Designing a minibinder for a bacterial HTH arsR-type domain-containing protein

A helical phenylalanine, touched by two different helices of the binder, distinguishes this site on a bacterial HTH arsR-type domain-containing protein. Here an 85-residue minibinder is varied against it, and each mutant is compared with the baseline, the best design so far. All structures and effects on binding are computed predictions, with no experimental measurement behind them.

Target sequence: MIMDLLAHKDYLRILKAVQRKPMRFGEIQKELGLNPAQVDRAMKYLRKGLWVVPRVVPSEKGRLLVEYEIGKRGAAFLRSFKIFSDDASQHQAELGADAVAELQSLLQ

Starting binder sequence: SEEEKKEIILFILKLGLTQLAKVQSEAAYNFLSLSAEDFVEEADIEDVIEVLKEIEEEAEKKGQLNEKVKKILEEFKSLIEKRLQ

Structure prediction before any mutation:
Amino acid sequence: MIMDLLAHKDYLRILKAVQRKPMRFGEIQKELGLNPAQVDRAMKYLRKGLWVVPRVVPSEKGRLLVEYEIGKRGAAFLRSFKIFSDDASQHQAELGADAVAELQSLLQ
Amino acid sequence: SEEEKKEIILFILKLGLTQLAKVQSEAAYNFLSLSAEDFVEEADIEDVIEVLKEIEEEAEKKGQLNEKVKKILEEFKSLIEKRLQ
């Protein structure tokens, strides 16, 4: 559900990271400084909603690995929310500086 | 917390609707339309209804009940009716 992304900073951070490149569970942990429980909880949510999709790829050692790539839903949301947030910033006088600042903090 | 999550969801809904009403933002319309099902499904339905009423009343008073606001309110209303079946 889109609204859980906005309420959980780790979920949005993971979605943004996976948008840049497909990532393994351990890479998500290291790159974002998250423990296994944080990543597991987020990935259960992100997979269930099809925000990210798992894929099985061969490693150089011949083992099969699971990577997570951005799903169509995740990509569409990130695009729409960024455009919405950027537009809000351009209308700060009409919307209020405090409200716009709060919106922007969700993207951090 | 669940209370903080609910507050953030309603904040974003209000801000998007305000942005749509005050500046006829295509960006706000597209985001709200993409997200409408999630707002209706995830938020407290009574709080969503109250936000929609507040926005409609304020927009009407200020002459900001434009076509995009009307469209998005009807979309939310339709989704709310479907959920309440």

That phenylalanine is target Phe84, met by Gln19 on binder helix 1 and by Ala28 and Phe31 on helix 2. Elsewhere, both helices reach the target's N-terminal segment. Substitutions always refer to the binder.

Relative to the baseline, V23E+D38Y is predicted to strongly disfavor complex formation. Binder Val23 originally rests against target His91 and Glu94, while binder Asp38 forms a salt bridge with target Arg73. The mutant cannot be placed reliably. Repulsion from Glu94 and loss of the charge pair are both plausible causes.

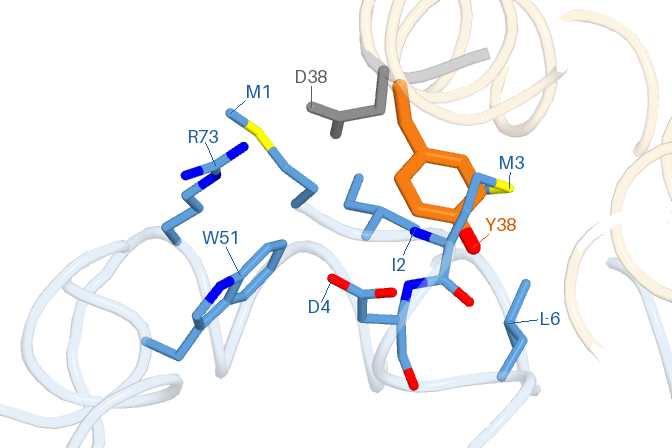
D38Y is laid onto the earlier design's pose near target Ile2 and Arg73, with the old side chain gray, the new one orange and target residues blue. Dashes in these pictures mark polar contacts in a single prediction; a bond that most other predictions lack is treated as absent in the text.

For Q19R, the computed verdict is strong destabilization of binding. Binder Gln19 fits against target Phe84, Ala88 and Leu95, hydrogen bonding to Asp87 and the Phe84 backbone. Arginine instead engages target His91 and forms salt bridges with Asp87 and Glu94. These charge pairs apparently cannot replace the snug fit of the shorter, neutral amide.

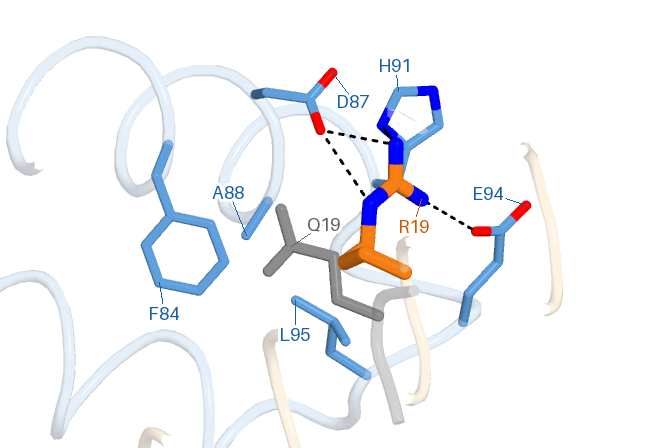
Q19R is shown among target Phe84, Asp87, His91 and Glu94.

F31M+E42L is expected to bind worse than the baseline. On binder helix 2, methionine loses the contact that Phe31 makes with target Phe77. Leucine still touches target Met1 and Met3, but its side chain cannot accept backbone hydrogen bonds as binder Glu42 does. The salt bridge to target Arg73 also disappears, so several losses may contribute.

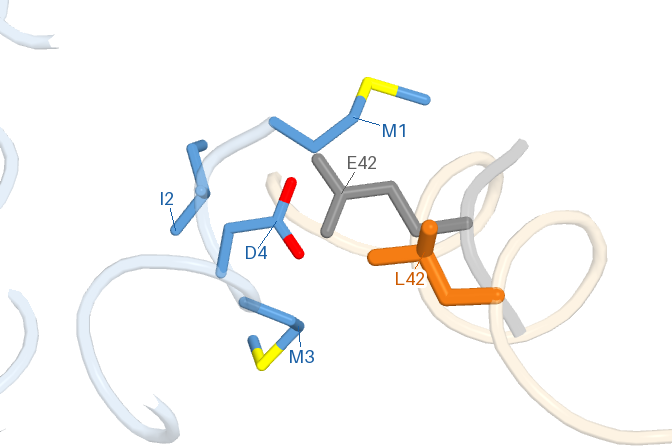
E42L is shown beside target Met1, Ile2, Met3 and Asp4.

A28I+E41F appears highly detrimental to predicted binding. Binder Ala28 lies against target Phe84, whereas binder Glu41, further along helix 2, has no consistent partner. A branched isoleucine may crowd the aromatic ring, but no dependable structure emerges to show this, and neither substitution is tested alone.

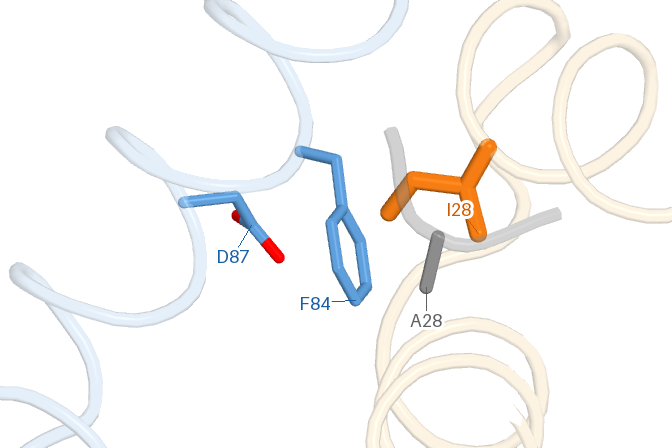
A28I is shown with target Phe84 and Asp87.

Changing the binder by V23M has no net effect on modelled binding. Near the end of helix 1, methionine keeps valine's contact with target His91 and exchanges Glu94 for Leu95. The position seems to accommodate a longer nonpolar chain without profiting from it, and the baseline stands.

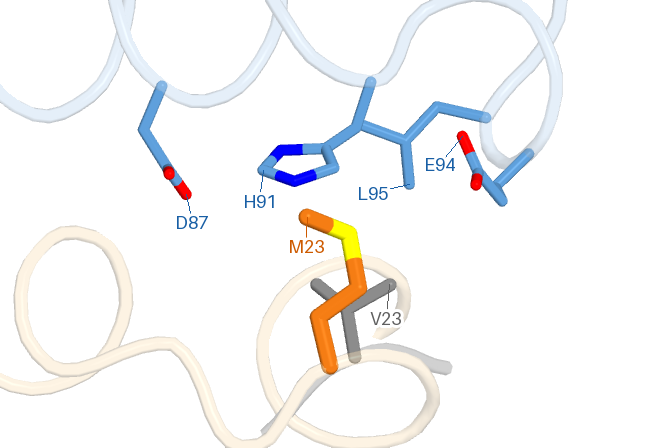
V23M is shown near target His91, Glu94 and Leu95.

Compared with the baseline, S25N+E42Q is predicted to disfavor the complex markedly. In the binder's loop, Asn25 preserves serine's hydrogen bond to target Asp87. Binder Gln42 touches only target Met1 and gives up glutamate's backbone hydrogen bonds. Backbone NH groups near a helix's start generally suit a negative charge, so neutralizing it may be costly, although the loop substitution could also contribute.

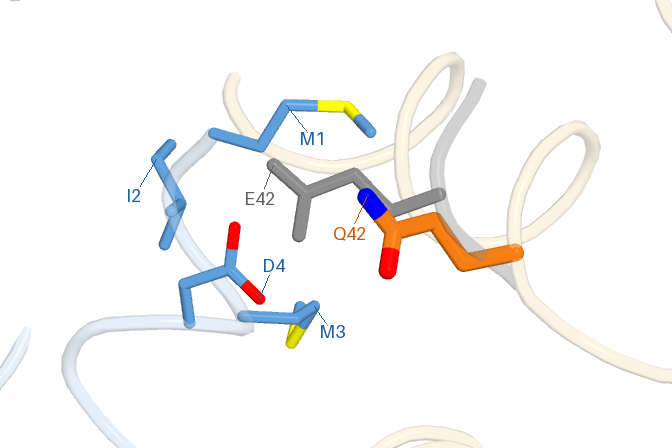
E42Q is shown alongside target Met1 through Asp4.

The computed verdict on K5L+I12V is neutral for binding. On binder helix 1, Leu5 retains contact with target Ala7 but loses lysine's salt bridge to Asp4. Shortening binder Ile12 keeps target Leu6 within reach while releasing Leu106. These losses seem minor or compensated, and the mutant is not carried forward.

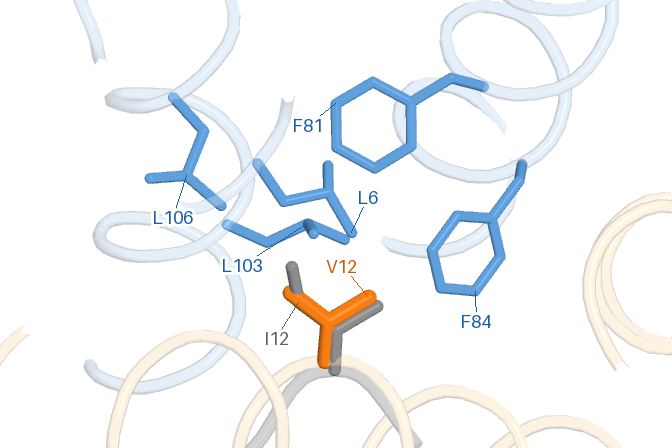
I12V is shown among target Leu6, Phe81, Phe84 and Leu106.

A27L+F39L is expected to bind far worse than the baseline. Both helix 2 positions keep their target partners, Ile83 and Asp87 for position 27 and Met3 for position 39. However, binder Ile12 loses target Leu6, and binder Glu42 loses its bond to the Met3 backbone. The altered side-chain sizes may shift the fit, but the contacts do not fully explain so large a decline.

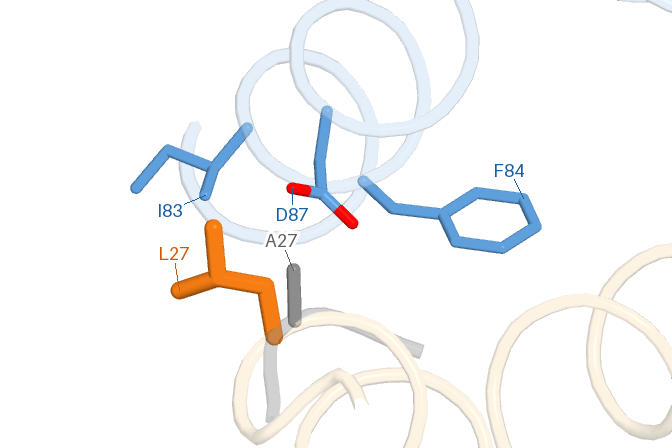
A27L is shown with target Ile83, Phe84 and Asp87.

A27G+E42N appears detrimental to binding in the prediction. Binder Gly27 trades alanine's packing against target Ile83 and Asp87 for a backbone hydrogen bond to Asp87, which no longer bonds to binder Gln19. The shorter Asn42 loses glutamate's bonds to the target backbone. Either loss could matter, as could glycine's tendency to loosen helices.

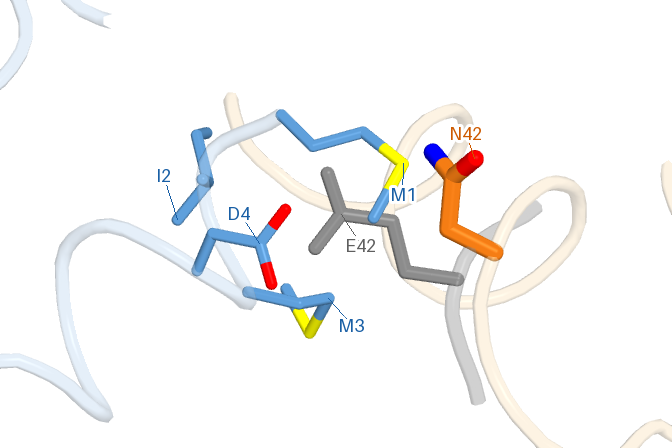
E42N is shown beside target Met1 through Asp4.

With K5R+F31Y, what follows is a predicted impairment of binding. Binder Arg5 reproduces lysine's contacts with target Asp4 and Ala7. Binder Tyr31 keeps target Phe77, Phe81 and Phe84 and adds Ser80. The contacts offer no clear explanation, though burying a hydroxyl among aromatic rings may carry a cost.

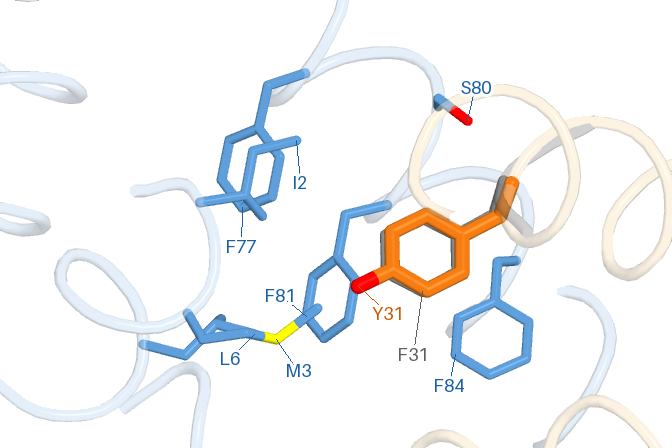
F31Y is shown among target Phe77, Ser80, Phe81 and Phe84.

Relative to the baseline, D38P is computed to disfavor complex formation. Proline still touches target Ile2 but cannot replace aspartate's salt bridge with Arg73. It also lacks the backbone NH that a regular helix needs. Distortion of helix 2 could explain why binder Phe31 loses target Phe77.

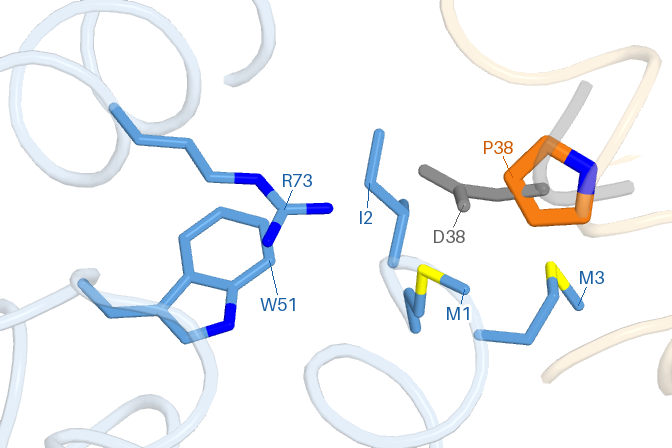
D38P is shown near target Ile2, Trp51 and Arg73.

For V23L+E42V, the predicted verdict is destabilization of binding. Binder Leu23 keeps valine's partners, target His91 and Glu94. Binder Val42 still lies against target Met1 and Met3, but without hydrogen bonds. Since position 23 tolerates methionine, removal of the glutamate is the likelier cause, though it is not isolated.

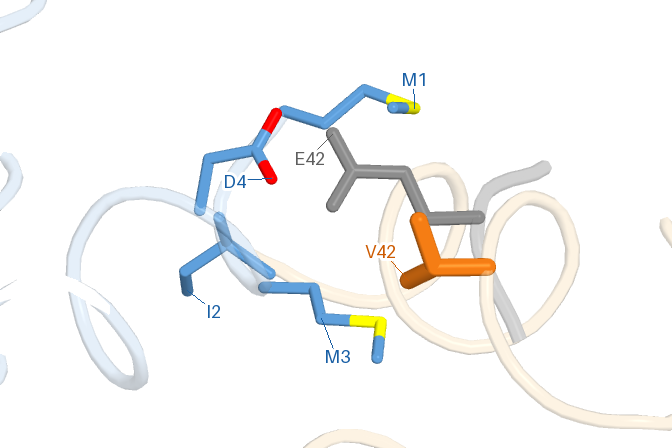
E42V is shown with target Met1 through Asp4.

F11V+E42M is expected to bind much worse than the baseline. The ring of binder Phe11, on helix 1, spans target Ala99, Glu102 and Leu103, a surface valine seems too short to reach. Binder Met42 likewise keeps no lasting hold on the target's N-terminus. Two separate attachment points are lost together, so their shares are unknown.

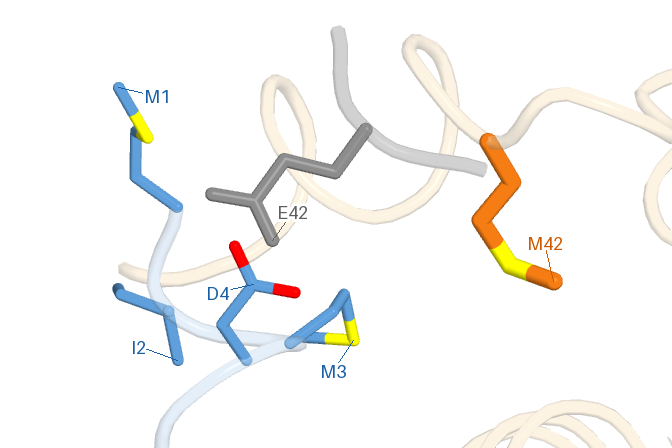
E42M is shown near target Met1 through Asp4.

I9L appears beneficial to predicted binding. On binder helix 1, Ile9 touches only target Met3, while leucine reaches Ile2 as well. Binder Phe39 also gains target Ile2, and binder Ile12 and Leu15 gain target Phe81 and Ala99, respectively. Moving the side-chain branch one carbon outward seems to improve the nonpolar fit without adding bulk. This mutant becomes the baseline.

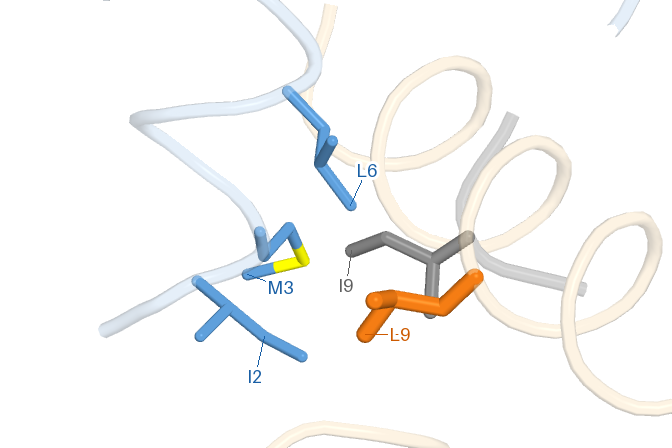
I9L is shown beside target Ile2, Met3 and Leu6.

Changing this binder by Q19R+E42W brings a severe impairment of modelled binding. The pair removes the amide nestled against target Phe84 and the carboxylate now bonded to the backbone of target Ile2 and Met3. No trustworthy arrangement of the complex results. The decline is consistent with Q19R alone, leaving tryptophan's contribution uncertain.

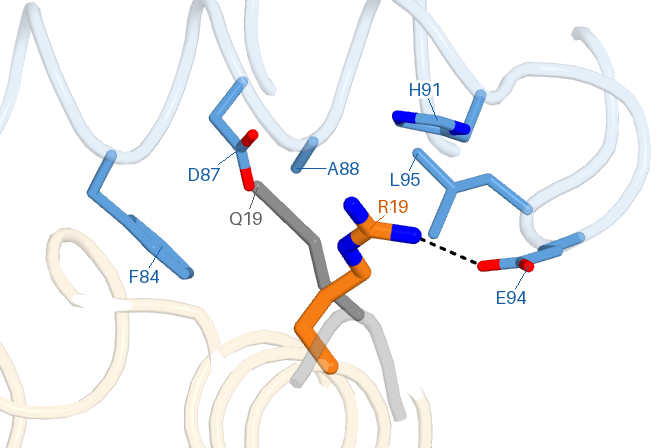
Q19R is shown with target Phe84, Asp87, Ala88 and Leu95.

Relative to the baseline, I12V+L34Q is predicted to leave complex formation essentially unaffected. Binder Val12 only grazes target Leu6, Phe81 and Leu106, where isoleucine makes firmer contact. On helix 2, Gln34 keeps leucine's contact with target Ala76 and adds hydrogen bonds to that residue's backbone and to Ser80. Gains and losses may cancel, and neither substitution is retained.

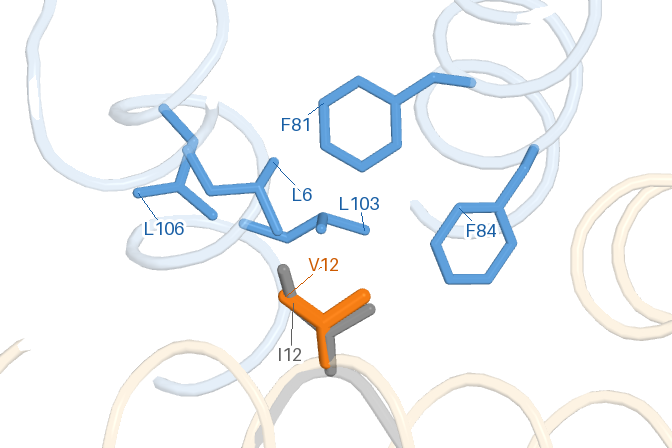
I12V is shown near target Leu6, Phe81 and Leu106.

The computed verdict on S35N+I80V is stabilization of binding. Binder Ser35, on helix 2, scarcely reaches target Ile2 and Phe77, whereas the larger asparagine settles against both. Binder position 80, on helix 4, has no persistent target contact before or after. Better filling at position 35 is the natural inference, although an effect within the binder remains possible. Both substitutions join I9L in the baseline.

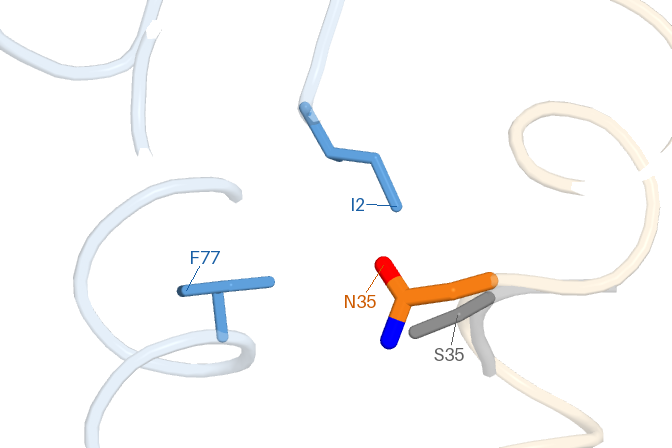
S35N is shown with target Ile2 and Phe77.

E2N+I12V is expected to bind better than the baseline. Binder position 2, early in helix 1, only brushes target Met3 in either form, and Val12 loosens isoleucine's contacts with target Leu6 and Leu106. The gains lie elsewhere: binder Lys5 touches and hydrogen bonds to target His8, and binder Ile8 meets target Leu6. Helix 1 may settle differently, but neither substitution can be credited alone. Both are kept.

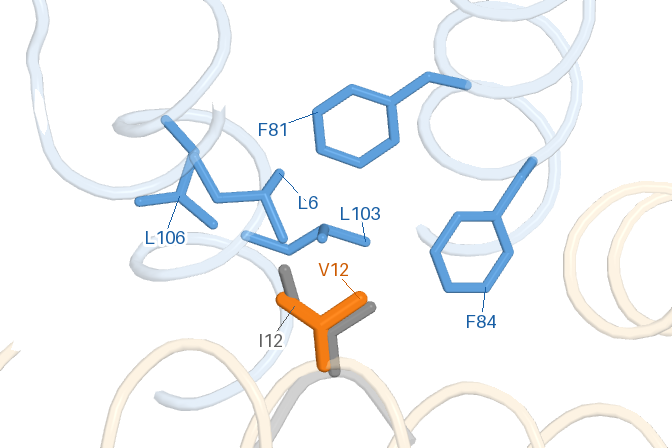
I12V is shown among target Leu6, Phe84, Leu103 and Leu106.

The best design overall carries E2N+I9L+I12V+S35N+I80V. It is predicted to bind far better than the starting design, and its interface is modelled with confidence.

Final binder sequence: SNEEKKEILLFVLKLGLTQLAKVQSEAAYNFLSLNAEDFVEEADIEDVIEVLKEIEEEAEKKGQLNEKVKKILEEFKSLVEKRLQ

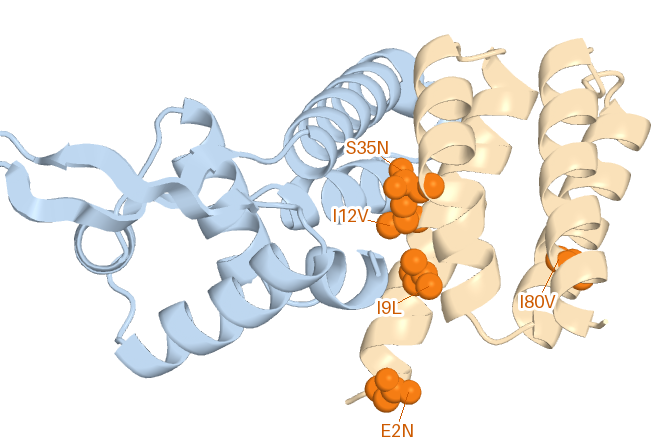
The whole final complex is shown with the target pale blue, the binder pale orange and the side chains that differ from the start as orange spheres.

For this target, the predictions favor a closely fitted nonpolar face held by well-placed polar groups. On binder helix 1, Leu9 covers target Ile2 and Met3, Ile8 meets target Leu6 and Leu106, and Phe11 and Leu15 cover the patch around target Ala99 and Leu103. On helix 2, the favored arrangement has small alanines at 27 and 28 beside target Ile83 and Phe84, phenylalanine at 31 among the target's aromatic rings, and asparagine at 35 against target Ile2 and Phe77.

The preferred polar groups are binder Gln19 for target Asp87 and the Phe84 backbone, binder Ser25 for that same aspartate, binder Asp38 for target Arg73, and binder Glu42 for the target's N-terminal backbone. Every mutant lacking Glu42 fares worse, although each carries another substitution. Binder positions 5, 12 and 34 seem more permissive, and position 23 accepts methionine.

The predictions argue most directly against arginine at binder position 19 and proline at 38. With less certainty, because the evidence comes from paired substitutions, they also discourage bulk at 27 or 28, a small side chain at 11, replacement of Phe31, an acid at 23 facing target Glu94, and loss of the carboxylate at 42.